CheW is a coupling protein of bacterial chemotaxis, and the target here came from Bacillota. The site considered spanned several strands, a short stretch of helix and the adjoining loops.

Target sequence: MSETRYFYEEDSEKGTERQIVAFALGSETYGVDISQVREIIPIQKIVPVPRAPDFVEGIINLRGKVIPVLDLRKHFGFEKKERDDEQKIVLAESHGESIGVIVDSVYSVLRIPEDSIEPPASVITGDDVGYISGIAKINDSLIVLLDLSQIISDAESRTLKEIDLASAVVK

Starting minibinder: SLAGATYEEFLRVLEDLARRHRQVRNLMRAFARRLRRARSEEDSRRRIRQMASIVEIFIRLLNQ

Computed backbone of the complex, before any changes:
């Protein structure tokens, strides 16, 4: 009973553990810091957007707000996959805007010791690292940690803003 | 270490790892996409150094 509360308690030691949302893309496990996740929702009807870049699946209407949805399988170059009911949309923020990211499934929230995460050397030197924030080894599995705020570039963000997303929801 | 390798040696090591490990292959694809968007030769070199650091982490972790 008390162990169930452990996953979400605010009094956990800060700076010694990170809380990671672990999810699947194909047969591989990826993760993102829970602080970047606003909400996780079931896959729902995605409305295609004309002239959207290839990695953009479309948009959704979430409680009256139009949110662009990205397909990480296209971003990483995985083979196309039929949409299924186990897929989820992870809602996050990038360049000051809400975005959704399609993942194949969400496993759990993990508490990972900070010292088990190996950041790229550019983080140590202060250089930008793109959208990969680290790599962790948990038991015999490697988890690639992503930075969703960097998943789209400045240029891609401008392209999305130029597309009239509101008109795609017409009616 | 890959710090002293030529670009050709680095690419050879990277291709070998990608052939043997699916996660490395996925990262290579994502990195290639980012590299194609580099705005200058200097930007390209910086992004290649970032990829090299990631590859070195994979080598270290896979050899544990």
């Amino acid at each position: 009973m008390s162990e169930t509360r452990y996953f979400y308690e605010e009094d956990s030691e800060k700076g010694t553990e990170r809380q990671i949302v672990a999810f699947a893309l194909g047969s591989e496990t990826y993760g993102v810091d829970i602080s970047q996740v606003r909400e996780i929702i079931p896959i729902q009807k995605i409305v295609p957007v004309p002239r959207a870049p290839d990695f953009v699946e479309g948009i959704i209407n979430l409680r009256g707000k139009v949110i662009p949805v990205l397909d990480l399988r296209k971003h990483f170059g995985f083979e196309k996959k039929e949409r299924d009911d186990e897929q989820k949309i992870v809602l996050a923020e990038s360049h000051g805007e809400s975005i959704g990211v399609i993942v194949d499934s969400v496993y759990s929230v993990l508490r990972i010791p900070e010292d088990s995460i190996e950041p790229p050397a550019s983080v140590i030197t202060g250089d930008d690292v793109g959208y990969i924030s680290g790599i962790a080894k948990i038991n015999d599995s490697l988890i690639v940690l992503l930075d969703l705020s960097q998943i789209i570039s400045d240029a891609e963000s401008r392209t999305l803003k130029e597309i009239d997303l509101a008109s795609a929801v017409v009616k | 270490s890959l710090a002293g390798a030529t670009y050709e040696e680095f690419l050879r090591v990277l291709e070998d790892l990608a052939r043997r490990h699916r996660q490395v292959r996925n990262l290579m694809r994502a990195f290639a996409r980012r590299l194609r968007r580099a705005r200058s030769e200097e930007d390209s070199r910086r992004r290649i150094r970032q990829m090299a650091s990631i590859v070195e982490i994979f080598i270290r972790l896979l050899n544990q």

All structures and binding effects described here, however plausible, were predicted rather than measured. The 64-residue starting design could not be placed reliably on CheW.

## Variant 1

Modelling of p.Gln50Glu placed it above the starting design. In the binder's third helix, Glu50 lay against target Ser122 and formed a hydrogen bond with it, perhaps helping to settle the binder. This variant became the current lead.

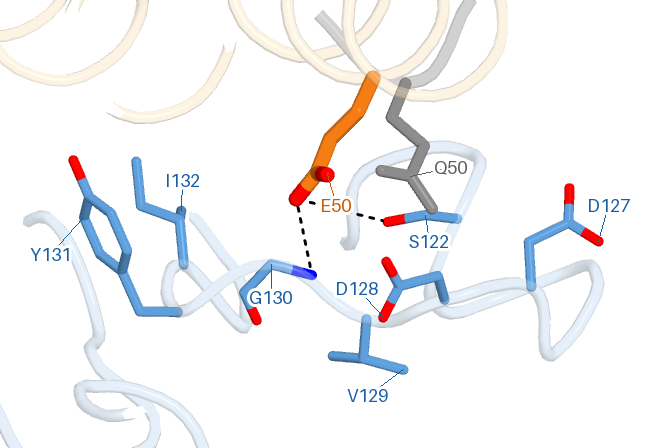
Mutation p.Gln50Glu near target Ser122 and Asp128, with the old side chain gray, the new one orange and target residues blue. Dashes in these pictures mark polar contacts in a single prediction; the description keeps to bonds found in a majority of the models.

## Variant 2

The binder bearing p.Ile59Thr was predicted to stick far better than the current lead, and replaced it. Neither third-helix side chain touched CheW consistently, suggesting an indirect effect. Binder Gln23, Leu27 and Leu61 gained contacts with target Thr29, Ile132 and Glu118, respectively, while some others were lost.

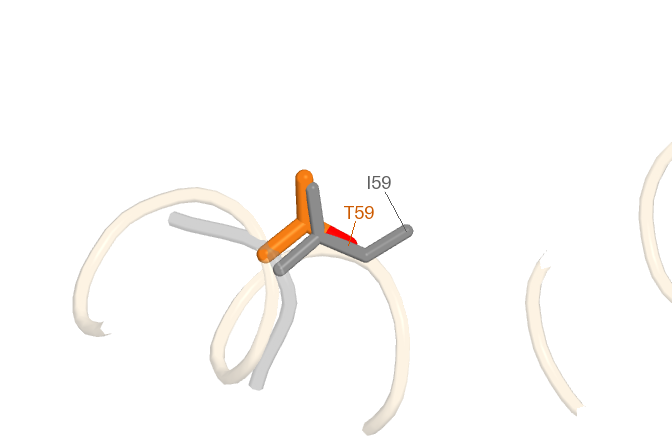
Mutation p.Ile59Thr, with no target residue near enough to draw.

## Variant 3

Adding p.Asn26Gly was expected to tighten binding, and it was carried forward. In the second helix, Asn26 had hydrogen-bonded to target Glu28 and rested on target Phe78. Glycine bonded to Glu28 through its backbone, as binder Arg25 now did too. The pose shifted, so the gain may have reflected reseating more than a need for glycine.

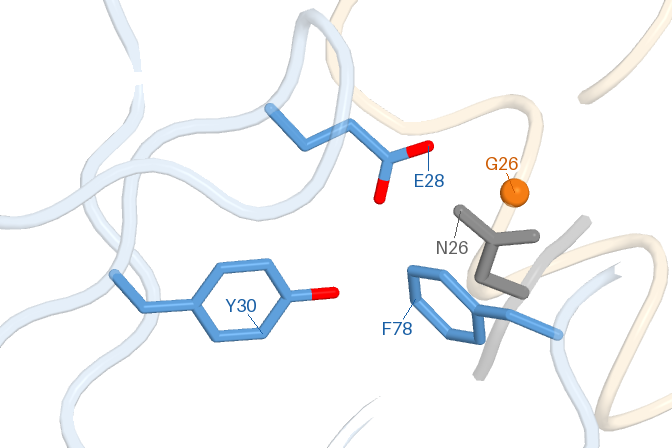
Mutation p.Asn26Gly beside target Glu28, Tyr30 and Phe78.

## Variant 4

Calculation put p.Ile54Ser with p.Gln64Trp far below the current lead. No dependable binding mode remained. Third-helix Ile54 had nestled against target Pro120, Val129 and Ile132, whereas terminal Gln64 only grazed target Lys137. Loss of nonpolar packing was a likely cause, although the mutations were not separated.

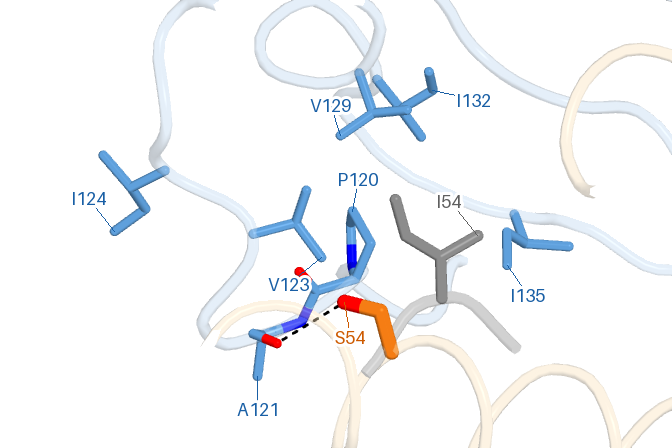
Mutation p.Ile54Ser among target Pro120, Val129 and Ile132.

## Variant 5

With p.Ala32Ile, the binder was predicted to hold about as well as the current lead. Neither second-helix residue engaged CheW steadily, so the added bulk apparently found no partner. Binder Arg33 gained packing against target Gly77, but the mutation was not kept.

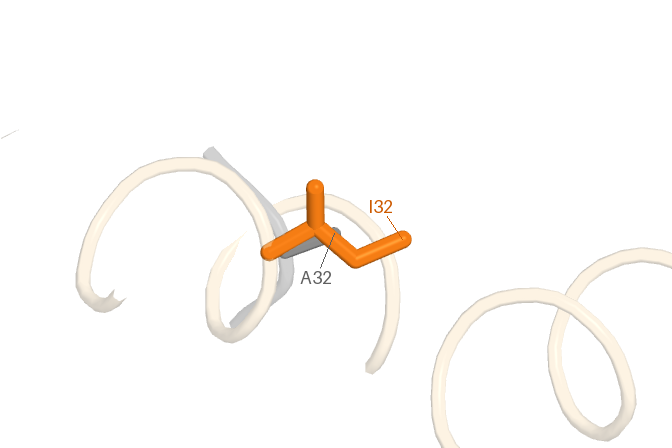
Mutation p.Ala32Ile, with no target residue within drawing range.

## Variant 6

Introducing p.Gln23Tyr and p.Phe58Glu was expected to weaken binding greatly. The binder's placement became uncertain. Its loop residue Gln23 had bonded to the backbone of target Leu142, and third-helix Phe58 had covered target Ile135, Leu142 and Val144. A carboxylate would suit that nonpolar patch poorly, but either mutation could have been responsible.

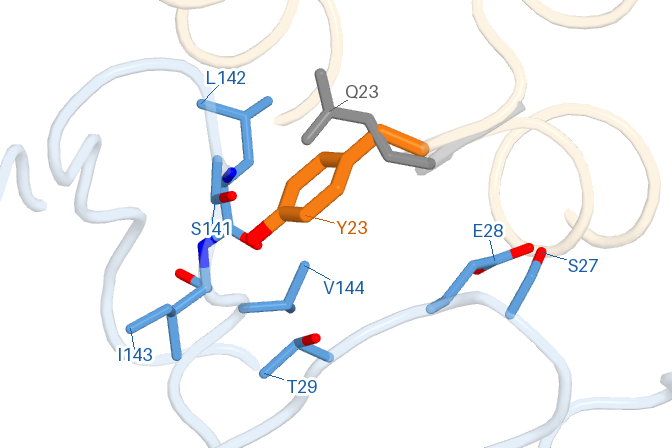
Mutation p.Gln23Tyr, overlaid on the earlier pose, near target Thr29 and Leu142.

## Variant 7

Modelling ranked p.Arg25Tyr far below the current lead. The backbone hydrogen bond from this second-helix position to target Glu28 survived. Elsewhere, binder Arg34 lost its salt bridge to target Asp128, and binder Leu61 its packing on target Lys137. The local contacts did not explain these losses.

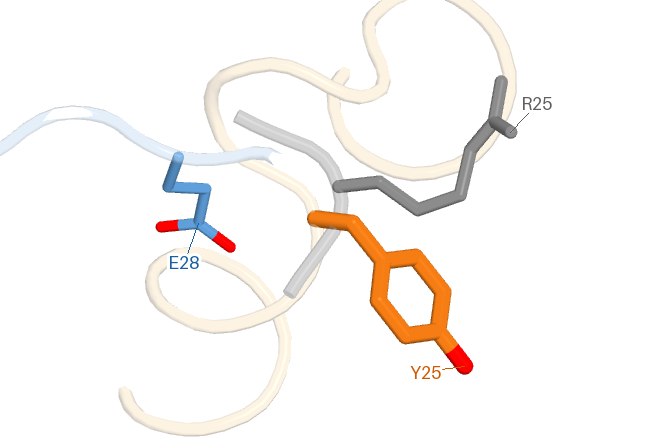
Mutation p.Arg25Tyr beside target Glu28.

## Variant 8

The binder carrying p.Arg60Gly was predicted to stick less well than the current lead. A salt bridge to target Glu118 disappeared, as did packing between binder Ser53 and target Pro120. Besides removing the charge, glycine may have loosened the third helix.

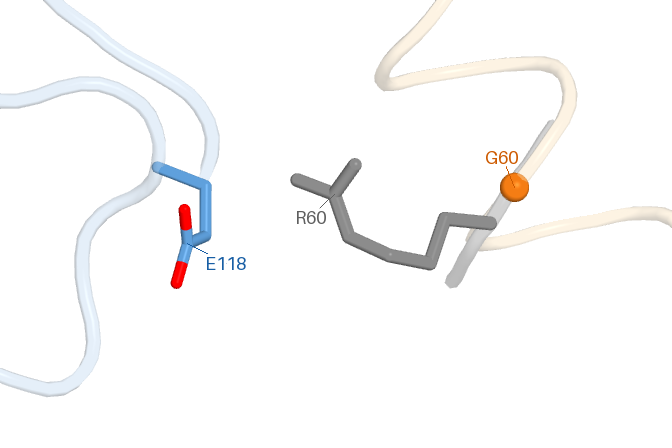
Mutation p.Arg60Gly near target Glu118.

## Variant 9

Adding p.Ala30Gly was expected to make little difference, and it was not retained. Second-helix Ala30 had leaned on target Phe76, which glycine scarcely reached. New hydrogen bonds from binder Arg34 to the backbones of target His75 and Asp128 may have compensated.

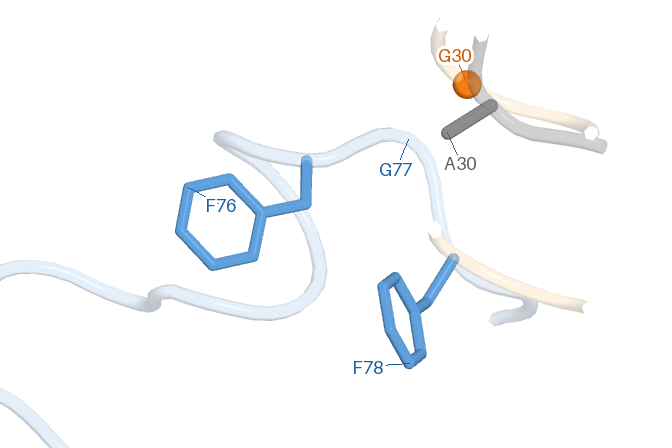
Mutation p.Ala30Gly beside target Phe76, Gly77 and Phe78.

## Variant 10

Calculation placed p.Ile57Asn below the current lead. Third-helix Ile57 had packed against target Glu118 and Ile135, while asparagine merely brushed Ile135 and the nearby target loop. Binder Ser53 also lost its hold on that loop. A polar amide seemed a poor substitute for the hydrocarbon.

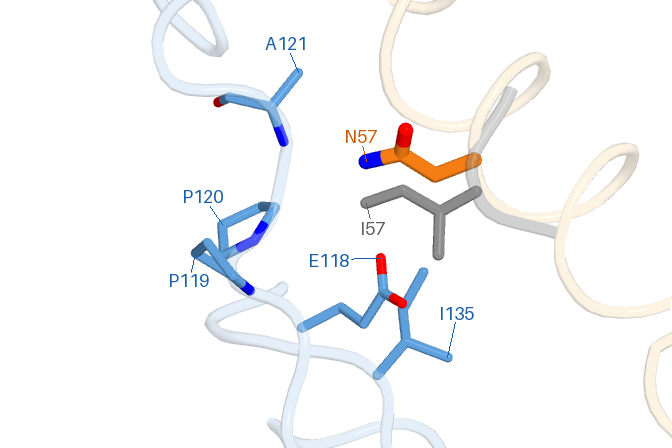
Mutation p.Ile57Asn near target Glu118, Pro120 and Ile135.

## Variant 11

The binder bearing p.Arg22Ser was predicted to bind about as well as the current lead, which stood. In this binder loop, packing against target Ser27 gave way to a backbone hydrogen bond with it, suggesting that the long side chain was dispensable.

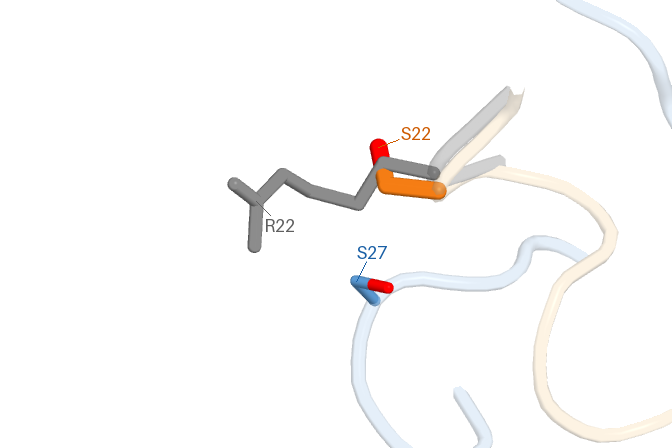
Mutation p.Arg22Ser beside target Ser27.

## Variant 12

Introducing p.Arg25Met was expected to weaken binding. Like tyrosine, methionine preserved the backbone bond to target Glu28. Binder Arg46 gained a salt bridge to target Asp128, while binder Ser53 slipped off target Pro120. Both replacements removed a positive charge near Glu28, a possible cost that the contacts did not establish.

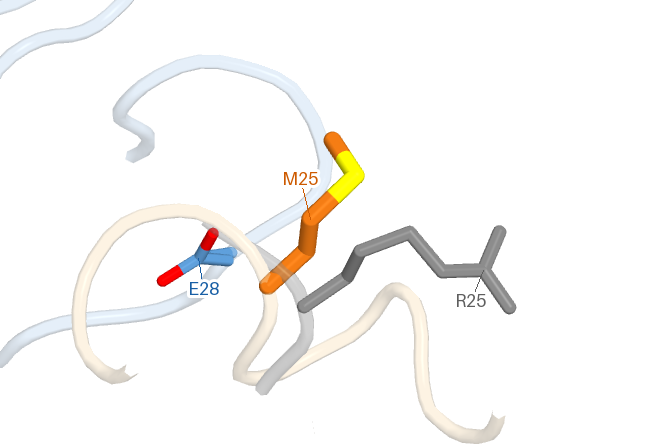
Mutation p.Arg25Met beside target Glu28.

## Variant 13

Modelling put p.Gly26Thr far below the current lead. Glycine had held the second helix's backbone against target Glu28, but threonine yielded no convincing complex. Since asparagine had been accommodated earlier, branching close to the backbone was a likelier obstacle than size alone.

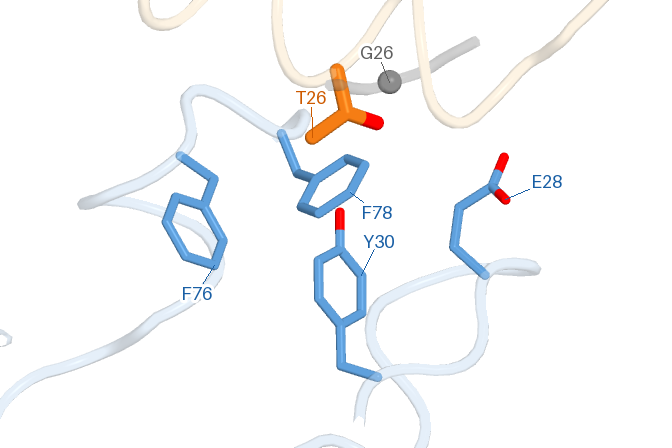
Mutation p.Gly26Thr among target Glu28, Tyr30, Phe76 and Phe78.

## Variant 14

With p.Arg33Glu, the binder was predicted to stick about as well as the current lead, and the mutation was dropped. The second helix lost a hydrogen bond to the backbone of target Gly77. Apparently neither that bond nor the positive charge contributed much.

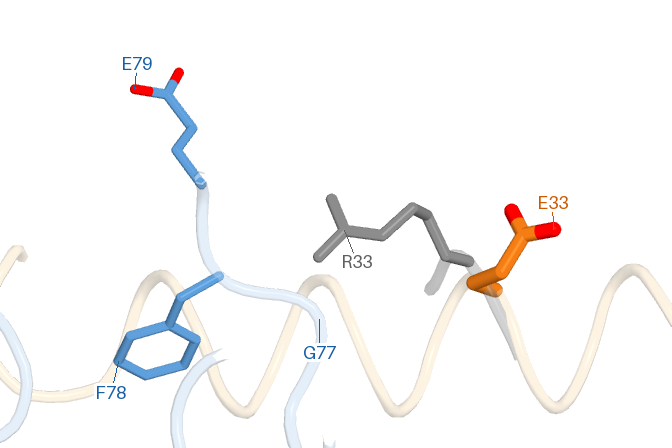
Mutation p.Arg33Glu near target Gly77, Phe78 and Glu79.

## Variant 15

Adding p.Ala30His and p.Glu50Gln was expected to tighten binding, and both entered the current lead. His30 kept alanine's contact with target Phe76, while its ring, both aromatic and polar, could also bond to target Tyr131 and the His75 backbone. The restored Gln50 packed against target Ile124, which glutamate had only skimmed, and may have eased repulsion from target Asp127 and Asp128. Neither mutation could be credited alone.

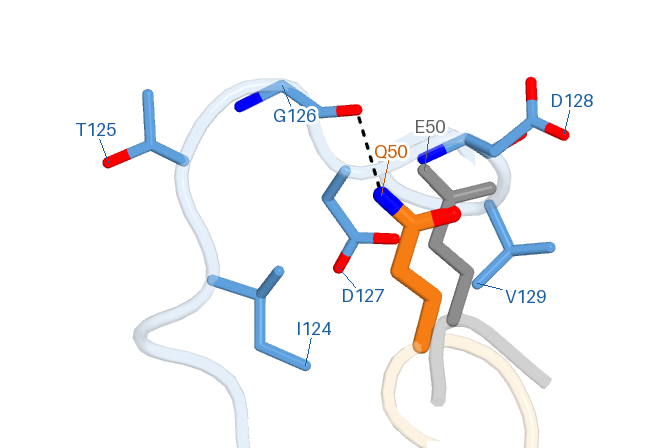
Mutation p.Glu50Gln near target Ile124, Asp127 and Asp128.

## Variant 16

Calculation ranked p.Gln50Tyr below the current lead. Tyrosine retained the third helix's contact with target Ile124 and also reached target Val129. The contacts therefore left the decline unexplained.

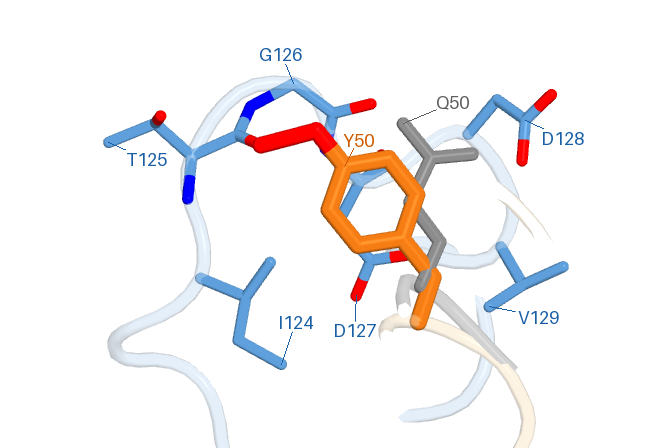
Mutation p.Gln50Tyr near target Ile124 and Val129.

## Variant 17

The binder bearing p.Arg49Lys and p.Leu61Val was predicted to hold less well than the current lead. In the third helix, Arg49 had hardly touched target Ile124, and lysine made no lasting contact. Val61 kept leucine's contacts with target Lys137 but lost target Leu142. Its shorter reach was a plausible cause, though not tested alone.

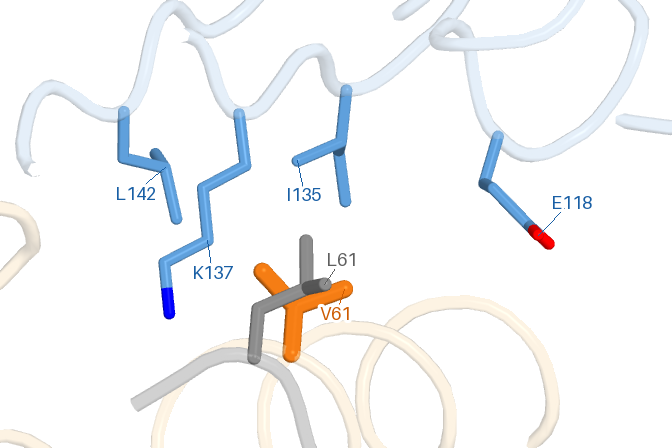
Mutation p.Leu61Val near target Lys137 and Leu142.

## Variant 18

Introducing p.Tyr7Lys and p.Gly26Asn was expected to leave binding much the same, and neither was kept. First-helix position 7 had no steady partner with either residue. Asn26 preserved the backbone bond to target Glu28, bonded to it further and met target Phe78, with no net predicted benefit for the pair.

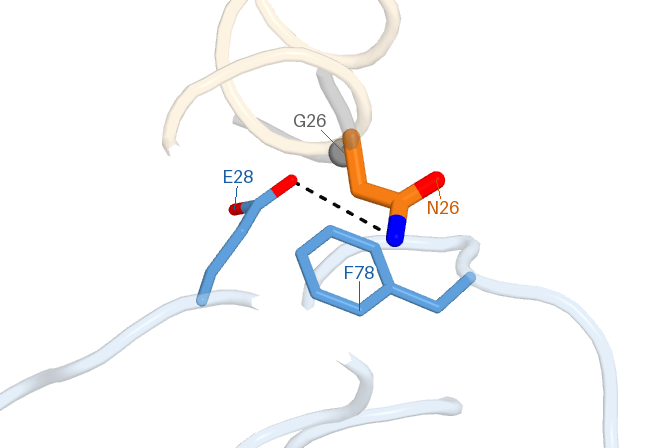
Mutation p.Gly26Asn beside target Glu28 and Phe78.

## The final design

Variant 15 was the best overall, with a confidently modelled interface and far better predicted binding than the start. It carried p.Asn26Gly, p.Ala30His and p.Ile59Thr, position 50 having returned to glutamine.

Final sequence: SLAGATYEEFLRVLEDLARRHRQVRGLMRHFARRLRRARSEEDSRRRIRQMASIVEIFTRLLNQ

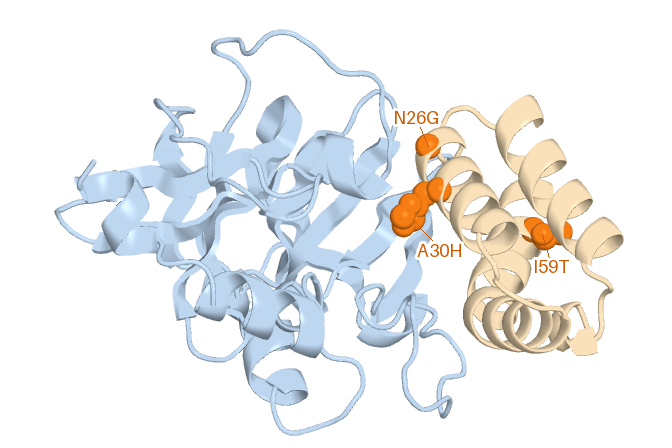
The final complex, with the target pale blue, the binder pale orange and side chains differing from the start as orange spheres.

The predictions favored a hydrophobic core to the interface, with binder Leu27, Phe31, Ile54, Ile57, Phe58 and Leu61 covering target Pro120, Val129, Ile132, Ile135, Leu142 and Val144. Around it, they favored arginine at binder position 60, opposite target Glu118, and at position 25, near target Glu28. Binder Gln23, Arg34 and Ser53 supplied further polar contacts. His30 and Gln50 were favored as a pair, and Thr59 helped without steadily touching the target.

Binder position 26 suited glycine, or asparagine in one later context, while positions 22, 32 and 33 tolerated the changes tried. The predictions argued against threonine at 26, tyrosine at 50 and removal of Arg25 or Arg60. They also disfavored every variant that put a shorter or polar side chain into the hydrophobic core.